# An antibody Fv against a bacterial helix-turn-helix domain protein

The starting design is an antibody Fv that sits across a highly charged patch of helices and loops on a bacterial helix-turn-helix domain protein.

Target: MLNEALRLMRVFHDMKQKELAEKLGISKSHLSEIESGKKVPTLALLNRYSEVFGIPVSSIMFFSENLNSGVKIEKARTFVSSKILALMKFIAERSGHTHAE

Starting design: VH: QVQLVQSGAEVKKPGASVKVSCKAFGYTFINHDIHWVRQAPGQGLEWVGWISIRRDFTRYAQKFQGRVTMTRDTSISTAYMELSRLRSDDTAVYYCARTGPGDLDPLDSWGQGTMVTVSS VL: DIQMTQSPSSVSASVGDRVTIACQASQYISNHLNWYQQRPGKAPQLLIYAASNLHSGVPSRFSGSGSGTDFTLTINSLQPEDFATYYCQQDDDIPLTFGGGTKLEIK

Predicted complex (target, then binder):
Amino acid sequence: MLNEALRLMRVFHDMKQKELAEKLGISKSHLSEIESGKKVPTLALLNRYSEVFGIPVSSIMFFSENLNSGVKIEKARTFVSSKILALMKFIAERSGHTHAE
Amino acid sequence: QVQLVQSGAEVKKPGASVKVSCKAFGYTFINHDIHWVRQAPGQGLEWVGWISIRRDFTRYAQKFQGRVTMTRDTSISTAYMELSRLRSDDTAVYYCARTGPGDLDPLDSWGQGTMVTVSS
Amino acid sequence: DIQMTQSPSSVSASVGDRVTIACQASQYISNHLNWYQQRPGKAPQLLIYAASNLHSGVPSRFSGSGSGTDFTLTINSLQPEDFATYYCQQDDDIPLTFGGGTKLEIK
């Protein structure tokens, strides 16, 4: 889900909503609606996400489409940013370890 | 007890600069951001800008852009605001204030204020 | 910029009275609205955050309500220490902006 992917990108970077909202040039209310799924981000807004995080829009969309899947990370290495691969590995580890912790 | 202690009053001539300090006590300095707010005599409150202490990231109100610099020194838990090219309408009390934790951002603790007087 | 319109600009009241102060934002700000009290010669102090939550140590005679664009601070049973200036402030978007203030004076 795109809203979940965008929220996780922010949380992984230990960034408050107000800080990301300022870097994106939107209000806290607008960012909250994006992250909850109440609003869909425009392509212009996704480009600003890409600039803020240094992650291509294509890698953001790949992450969004594969949040809940067992995508083989080795096959993804050549078309996604290392930041997205790190996020996918982090999420896979949490899914495998959430019961123990 | 959370406390923000500001530097003393300043009297300046037009064209000079002033640097106000804000020392934080009683909390983990990098966990809360600092805002600067001013109040001209007999007037309301005006936001000057904000600094993220953790990231050293700043935003300023448009009217101060190019004249204000906000910095911090985490080793002494101190934030600074420097305002340059002072003019008489910069005469005000300058407050530092911190945000609360989490995603709610009230200014939950304020410094005592620093009077900056700009006169010829 | 989000403009905050606060009314009235002043009010005279007696100890024990109920006072209501209004604040209107020029655009939707959800519940991102704070209230501050400022006594003469003192720094502002937080009363209410996120429209309706009392800050720690604030007496229960203070209450806040509203969402979106229209907000209200209510002070029940005024006490002598409540005679001060009150400001609303939005924290939804920069620049952070304040209402013009409401001076509460003893009648």

Numbering runs sequentially along each chain and follows no antibody scheme. Binder residues are marked VH or VL, and unmarked ones belong to the target.

VH Asp33, VH Asp105 and VL Asp91 form salt bridges with a group of target lysines: Lys16, Lys18 and Lys28. VH Trp50 and VH Phe57 lie against the helix bearing Glu19 and Glu22, while VL His32 and VL Asp92 hydrogen-bond to Ser29.

All structures and binding changes here are computed rather than measured, reflecting how a prediction rates each variant's interface. Each round begins from the working design, the best so far, and its replacements are carried forward only if the variant improves on it.

## The heavy-chain loops and their light-chain neighbors

Problem: What is the effect of VH Arg55→Gly + VH Thr99→Asp?

Solution: The pair is favored by the calculation and enters the working design. Glycine gives up the arginine's salt bridge to Glu19 and its hydrogen bonds to the His13 and Asp14 backbone. In CDR-H3, however, aspartate forms salt bridges with Lys16 and Lys18, which threonine only grazes. This charge pairing plausibly outweighs the loss, though neither replacement is tested alone.

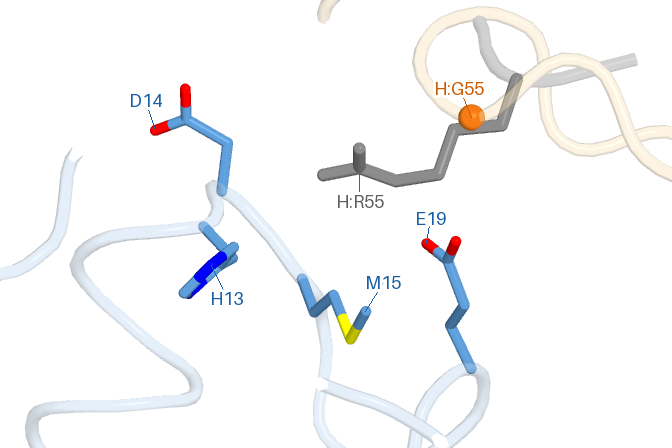
VH Arg55→Gly near His13, Asp14 and Glu19, with the old side chain gray, the new one orange and target residues blue. These views use one predicted model apiece and draw its polar contacts as dashes; only those that persist from model to model count as bonds in the text.

Problem: How does VH Ile53→Leu + VL Ile94→Leu fare?

Solution: It is predicted to destabilize the complex. VL Leu94 rests on Glu22 as isoleucine does, and VH Leu53 brushes Asp14 and Lys16, where its predecessor has no lasting contact. Elsewhere, VH Asp56 comes close to Glu19, so repulsion between two acids may contribute.

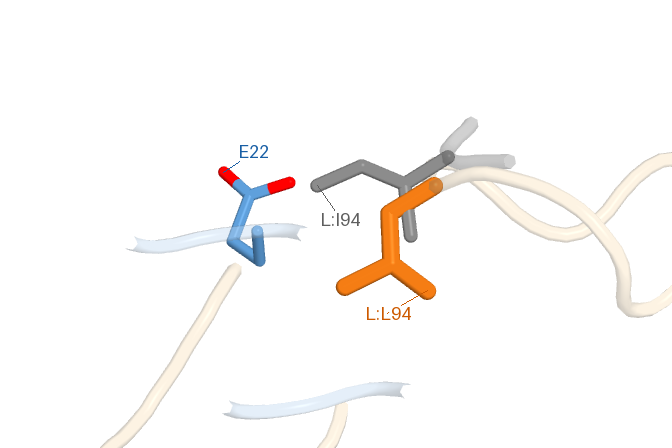
VL Ile94→Leu beside Glu22.

Problem: What follows from VH Arg59→Asn?

Solution: The calculation disfavors it. In CDR-H2, arginine lies against Glu22 and forms a salt bridge with it. The variant cannot be placed reliably, so its contacts are unknown, but a short, neutral amide could not supply that charge pairing.

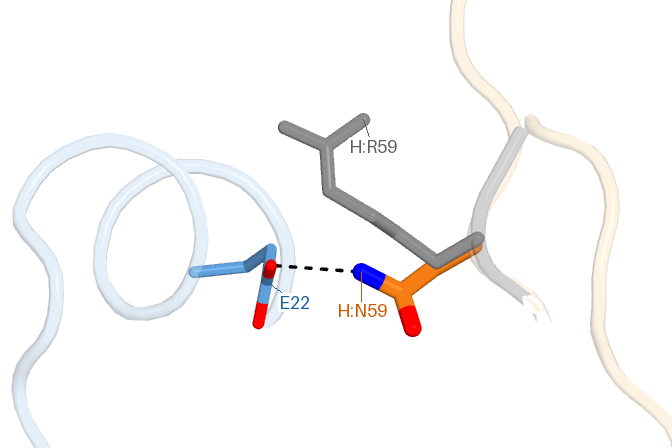
VH Arg59→Asn beside Glu22.

Problem: What happens with VH Pro106→Asp + VL His32→Phe?

Solution: This pair is strongly disfavored by the calculation. Beforehand, VL His32 leans on Lys28 and VH Pro106 has no persistent target contact; afterward, the binding geometry is uncertain. Proline may help shape CDR-H3, and phenylalanine lacks histidine's hydrogen-bonding groups, but the effects cannot be separated.

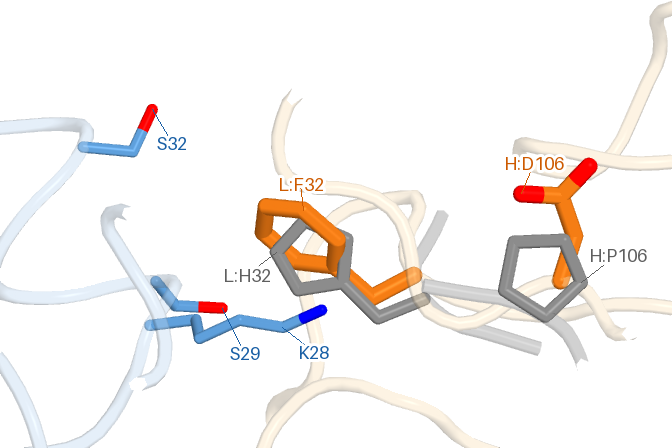
VH Pro106→Asp + VL His32→Phe, with Lys28, Ser29 and Ser32.

Problem: How does the complex respond to VH Pro101→Trp + VH Asp105→Tyr?

Solution: A large destabilization is predicted. VH Asp105 pairs with Lys16 and Lys28 and lies against Lys18, while VH Pro101 only skims Lys16. No dependable arrangement emerges for the variant. Removing an acid from among the lysines while adding two bulky rings is a likely cause.

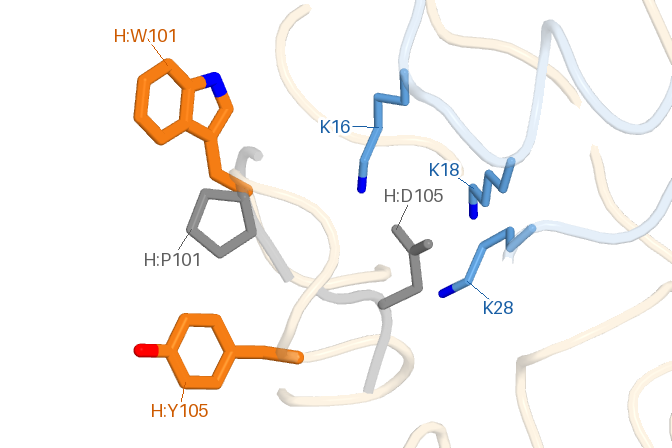
VH Pro101→Trp + VH Asp105→Tyr laid onto the earlier design's pose, with Lys16, Lys18 and Lys28.

## Along the target from Glu22 to Ser29

Problem: What does VL Asp91→Glu do?

Solution: The calculation is essentially indifferent, so aspartate stays. The longer acid keeps the salt bridge to Lys28 but loses the backbone hydrogen bond to it. Meanwhile, the VH Asp103 backbone gains a bond to Lys28, and VH Trp50 loses contact with Glu22. These shifts may roughly cancel.

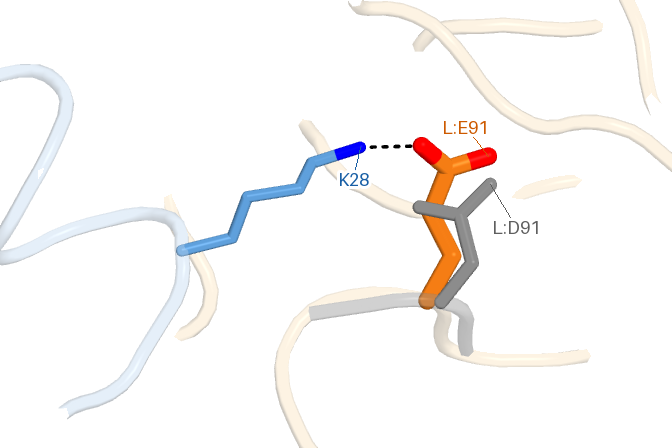
VL Asp91→Glu beside Lys28.

Problem: Where does VH Trp50→Leu + VH Arg59→Tyr lead?

Solution: It is predicted to destabilize the complex greatly. The tryptophan spans Lys18, Glu19 and Glu22, and the arginine pairs with Glu22. The new contacts are unresolved, but leucine offers less surface and tyrosine no positive charge, so the hold on this helix probably suffers.

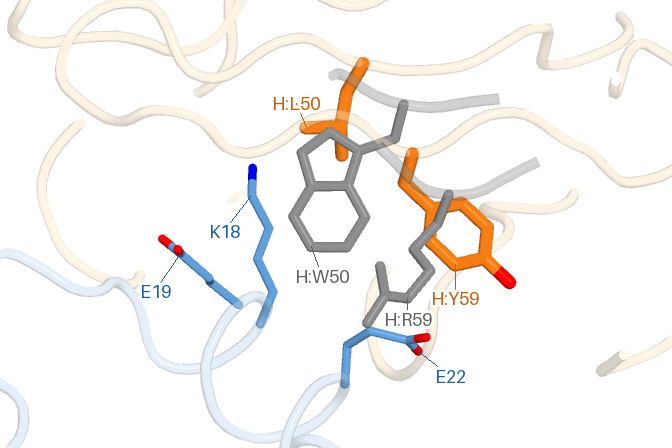
VH Trp50→Leu + VH Arg59→Tyr, with Lys18, Glu19 and Glu22.

Problem: What comes of VL Asp93→Lys?

Solution: The calculation favors it, and it joins the working design. Both side chains rest against Ser27 from CDR-L3, and lysine adds no salt bridge. The VH Asp103 backbone gains a hydrogen bond to Lys28, but that bond also appears with VL Asp91→Glu without net benefit. The contacts leave this gain largely unexplained.

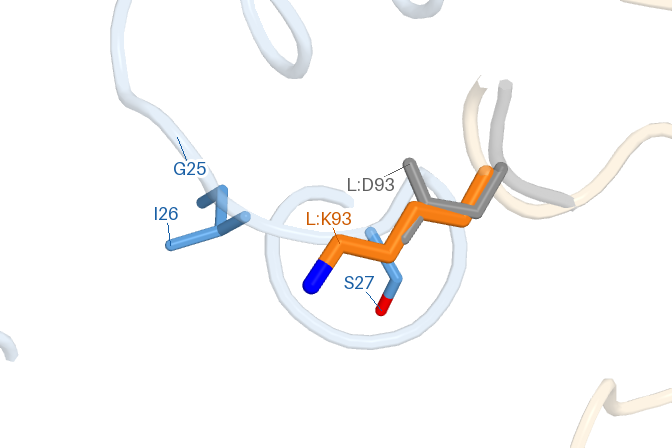
VL Asp93→Lys near Gly25, Ile26 and Ser27.

Problem: How does VL Asp92→His compare with the working design?

Solution: It is heavily disfavored by the calculation. Aspartate fits against Ser29, hydrogen-bonds to its side chain and backbone, and makes a backbone-to-backbone bond with Lys28. Histidine hardly reaches either residue, and VL Tyr28 and VL His32 also lose contacts with Ser29. New packing by VH Ile53 on Asp14 and VH Phe57 on Glu19 apparently cannot replace a network suited to a small hydrogen-bond acceptor.

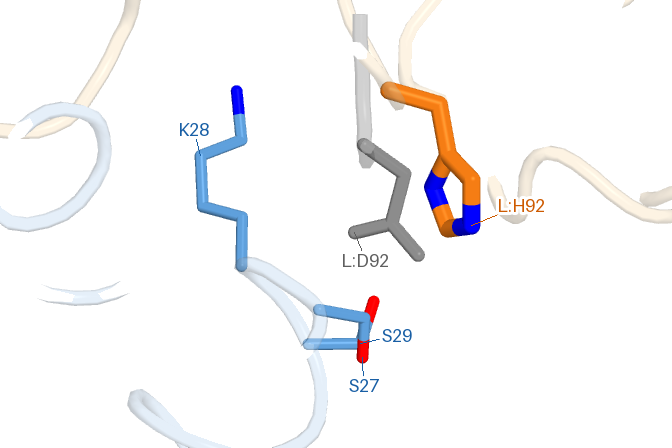
VL Asp92→His near Ser27, Lys28 and Ser29.

Problem: What about VL His32→Asp + VL Asp92→Gln?

Solution: The pair is predicted to destabilize the complex severely. Both original residues contact Lys28 and hydrogen-bond to Ser29. With no trustworthy placement for the variant, disruption of that network is an inference, but polarity alone seems insufficient here.

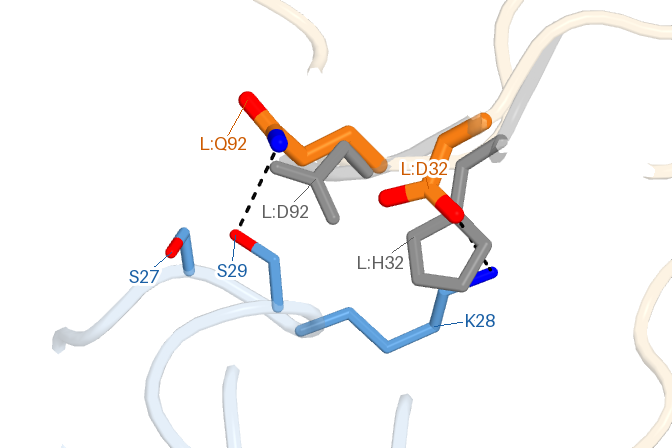
VL His32→Asp + VL Asp92→Gln, with Ser27, Lys28 and Ser29.

## CDR-H3 and the surrounding contacts

Problem: What results from VH Gly100→Glu + VL Lys93→Trp?

Solution: The variant is disfavored by the calculation. VH Glu100 keeps glycine's backbone hydrogen bond to Lys16 without adding a salt bridge, and VL Trp93 covers Ile26 as well as Ser27. VH Arg54 gains contact with Asp14. At Ser29, however, VL Tyr28 loses contact and VL His32 trades its hydrogen bond for simple packing, which may account for the decline.

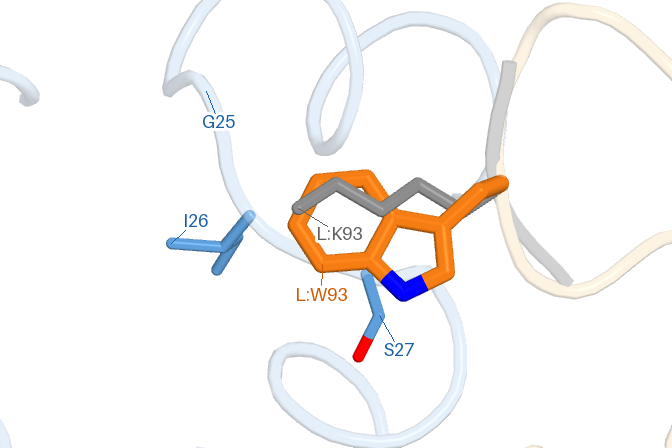
VL Lys93→Trp near Gly25, Ile26 and Ser27.

Problem: How does VH Asp99→Tyr + VH Pro101→Trp turn out?

Solution: The calculation strongly disfavors it. Tyrosine cannot reproduce the aspartate's salt bridges to Lys16 and Lys18, and tryptophan adds bulk where proline just grazes Lys16. Lost charge and crowding are both plausible, since the variant has no well-defined binding position.

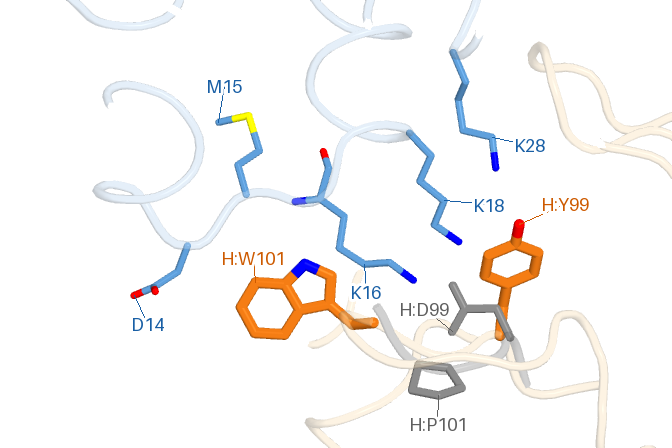
VH Asp99→Tyr + VH Pro101→Trp laid onto the earlier design's pose, with Asp14, Lys16, Lys18 and Lys28.

Problem: What is the outcome of VH Asp99→Ile + VH Gly102→Asp?

Solution: A much less stable complex is predicted. The round removes the acid paired with Lys16 and Lys18 and replaces a glycine whose backbone bonds to Lys16. The resulting geometry is uncertain. Because the loop's net charge is unchanged, the position of the acid or the flexibility of the glycine probably matters.

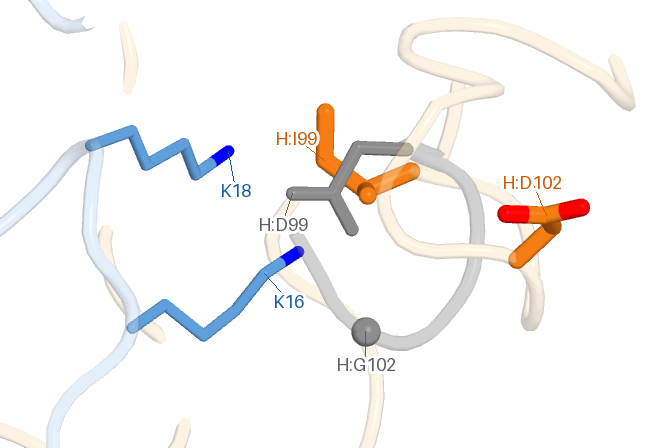
VH Asp99→Ile + VH Gly102→Asp laid onto the earlier design's pose, with Lys16 and Lys18.

## CDR-H2 and CDR-L1

Problem: What changes with VH Gly55→Ser + VL His32→Tyr?

Solution: The pair is predicted to stabilize the complex and is carried forward. Serine hydrogen-bonds to Glu19, where glycine has no lasting contact. Nearby, VH Ser52 also bonds to Glu19, VH Phe57 settles against it, and VH Arg54 meets Asp14. Tyrosine lies across Lys28 and Ser29 without histidine's hydrogen bond to the latter, while VH Asp105 loses its Lys18 salt bridge and VL Tyr28 its Ser29 contact. Small hydroxyl donors suit a carboxylate such as Glu19, but either replacement could drive the gain.

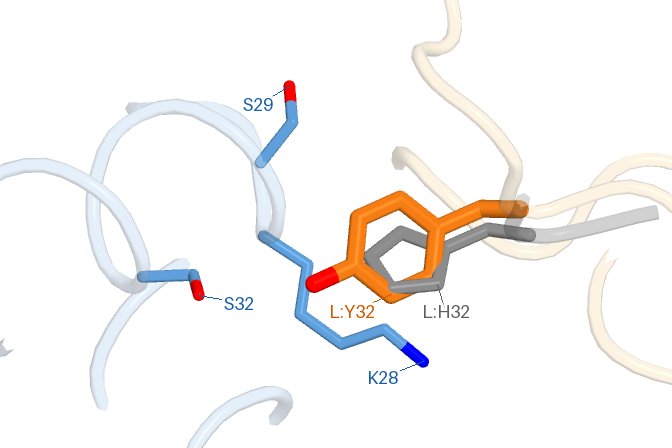
VL His32→Tyr near Lys28, Ser29 and Ser32.

Problem: How does VH Phe57→Arg + VH Arg59→Asn perform?

Solution: The calculation disfavors it. Phenylalanine covers Glu19, Glu22 and Lys23, whereas VH Arg57 pairs with Glu19, touches Met15 and bonds to the His13 and Asp14 backbone. VH Asn59 still touches Glu22, with a hydrogen bond in place of the salt bridge. VH Asp105 regains its Lys18 salt bridge, but VH Asp33 loses packing on Lys18, VH Trp50 loses it on Glu22, and VH Ser52 no longer bonds to Glu19. Since VH Arg59→Asn is disfavored alone, it may explain much of this result.

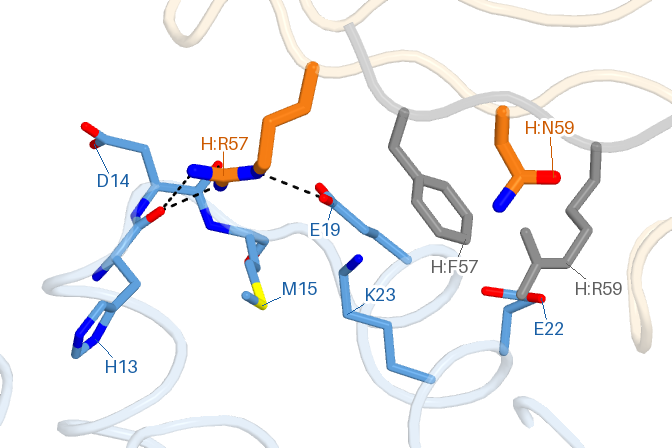
VH Phe57→Arg + VH Arg59→Asn, with His13, Asp14, Glu19, Glu22 and Lys23.

## The whole interface

The best design carries VH Arg55→Ser + VH Thr99→Asp + VL His32→Tyr + VL Asp93→Lys. The calculation favors it over the start by a wide margin, with moderate confidence in the modelled interface.

Final design: VH: QVQLVQSGAEVKKPGASVKVSCKAFGYTFINHDIHWVRQAPGQGLEWVGWISIRSDFTRYAQKFQGRVTMTRDTSISTAYMELSRLRSDDTAVYYCARDGPGDLDPLDSWGQGTMVTVSS VL: DIQMTQSPSSVSASVGDRVTIACQASQYISNYLNWYQQRPGKAPQLLIYAASNLHSGVPSRFSGSGSGTDFTLTINSLQPEDFATYYCQQDDKIPLTFGGGTKLEIK

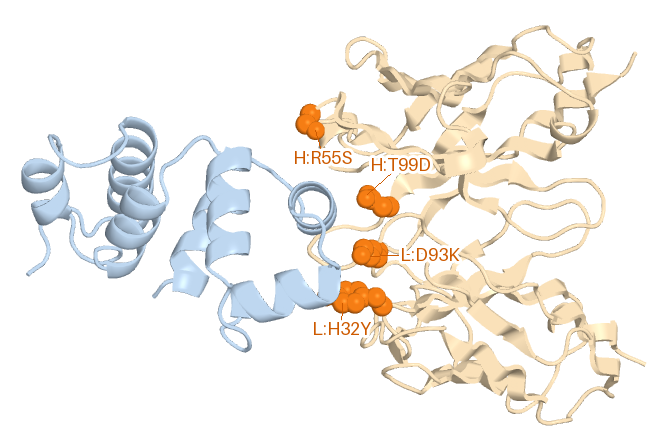
The final complex, with the target pale blue, the binder pale orange and side chains that differ from the start as orange spheres.

The predictions favor well-placed acids facing Lys16, Lys18 and Lys28: VH Asp33, VH Asp99, VH Asp105 and either aspartate or glutamate at VL position 91. Along the Glu19 and Glu22 helix, the preferred design has aromatic cover from VH Trp50 and VH Phe57, hydroxyls from VH Ser52 and VH Ser55, and a positive charge from VH Arg59. Around Ser27 to Ser29, it has VL Asp92 for hydrogen bonding, with VL Tyr32 and VL Lys93 for packing. Single replacements give the clearest support to VH Arg59, VL Asp92 and VL Lys93.

The predictions argue against losing the Glu22 salt bridge or the hydrogen bonds of VL Asp92. Paired replacements also caution against removing or relocating the lysine-facing acids of CDR-H3, replacing that loop's prolines and glycines with bulky or charged residues, and shrinking VH Trp50.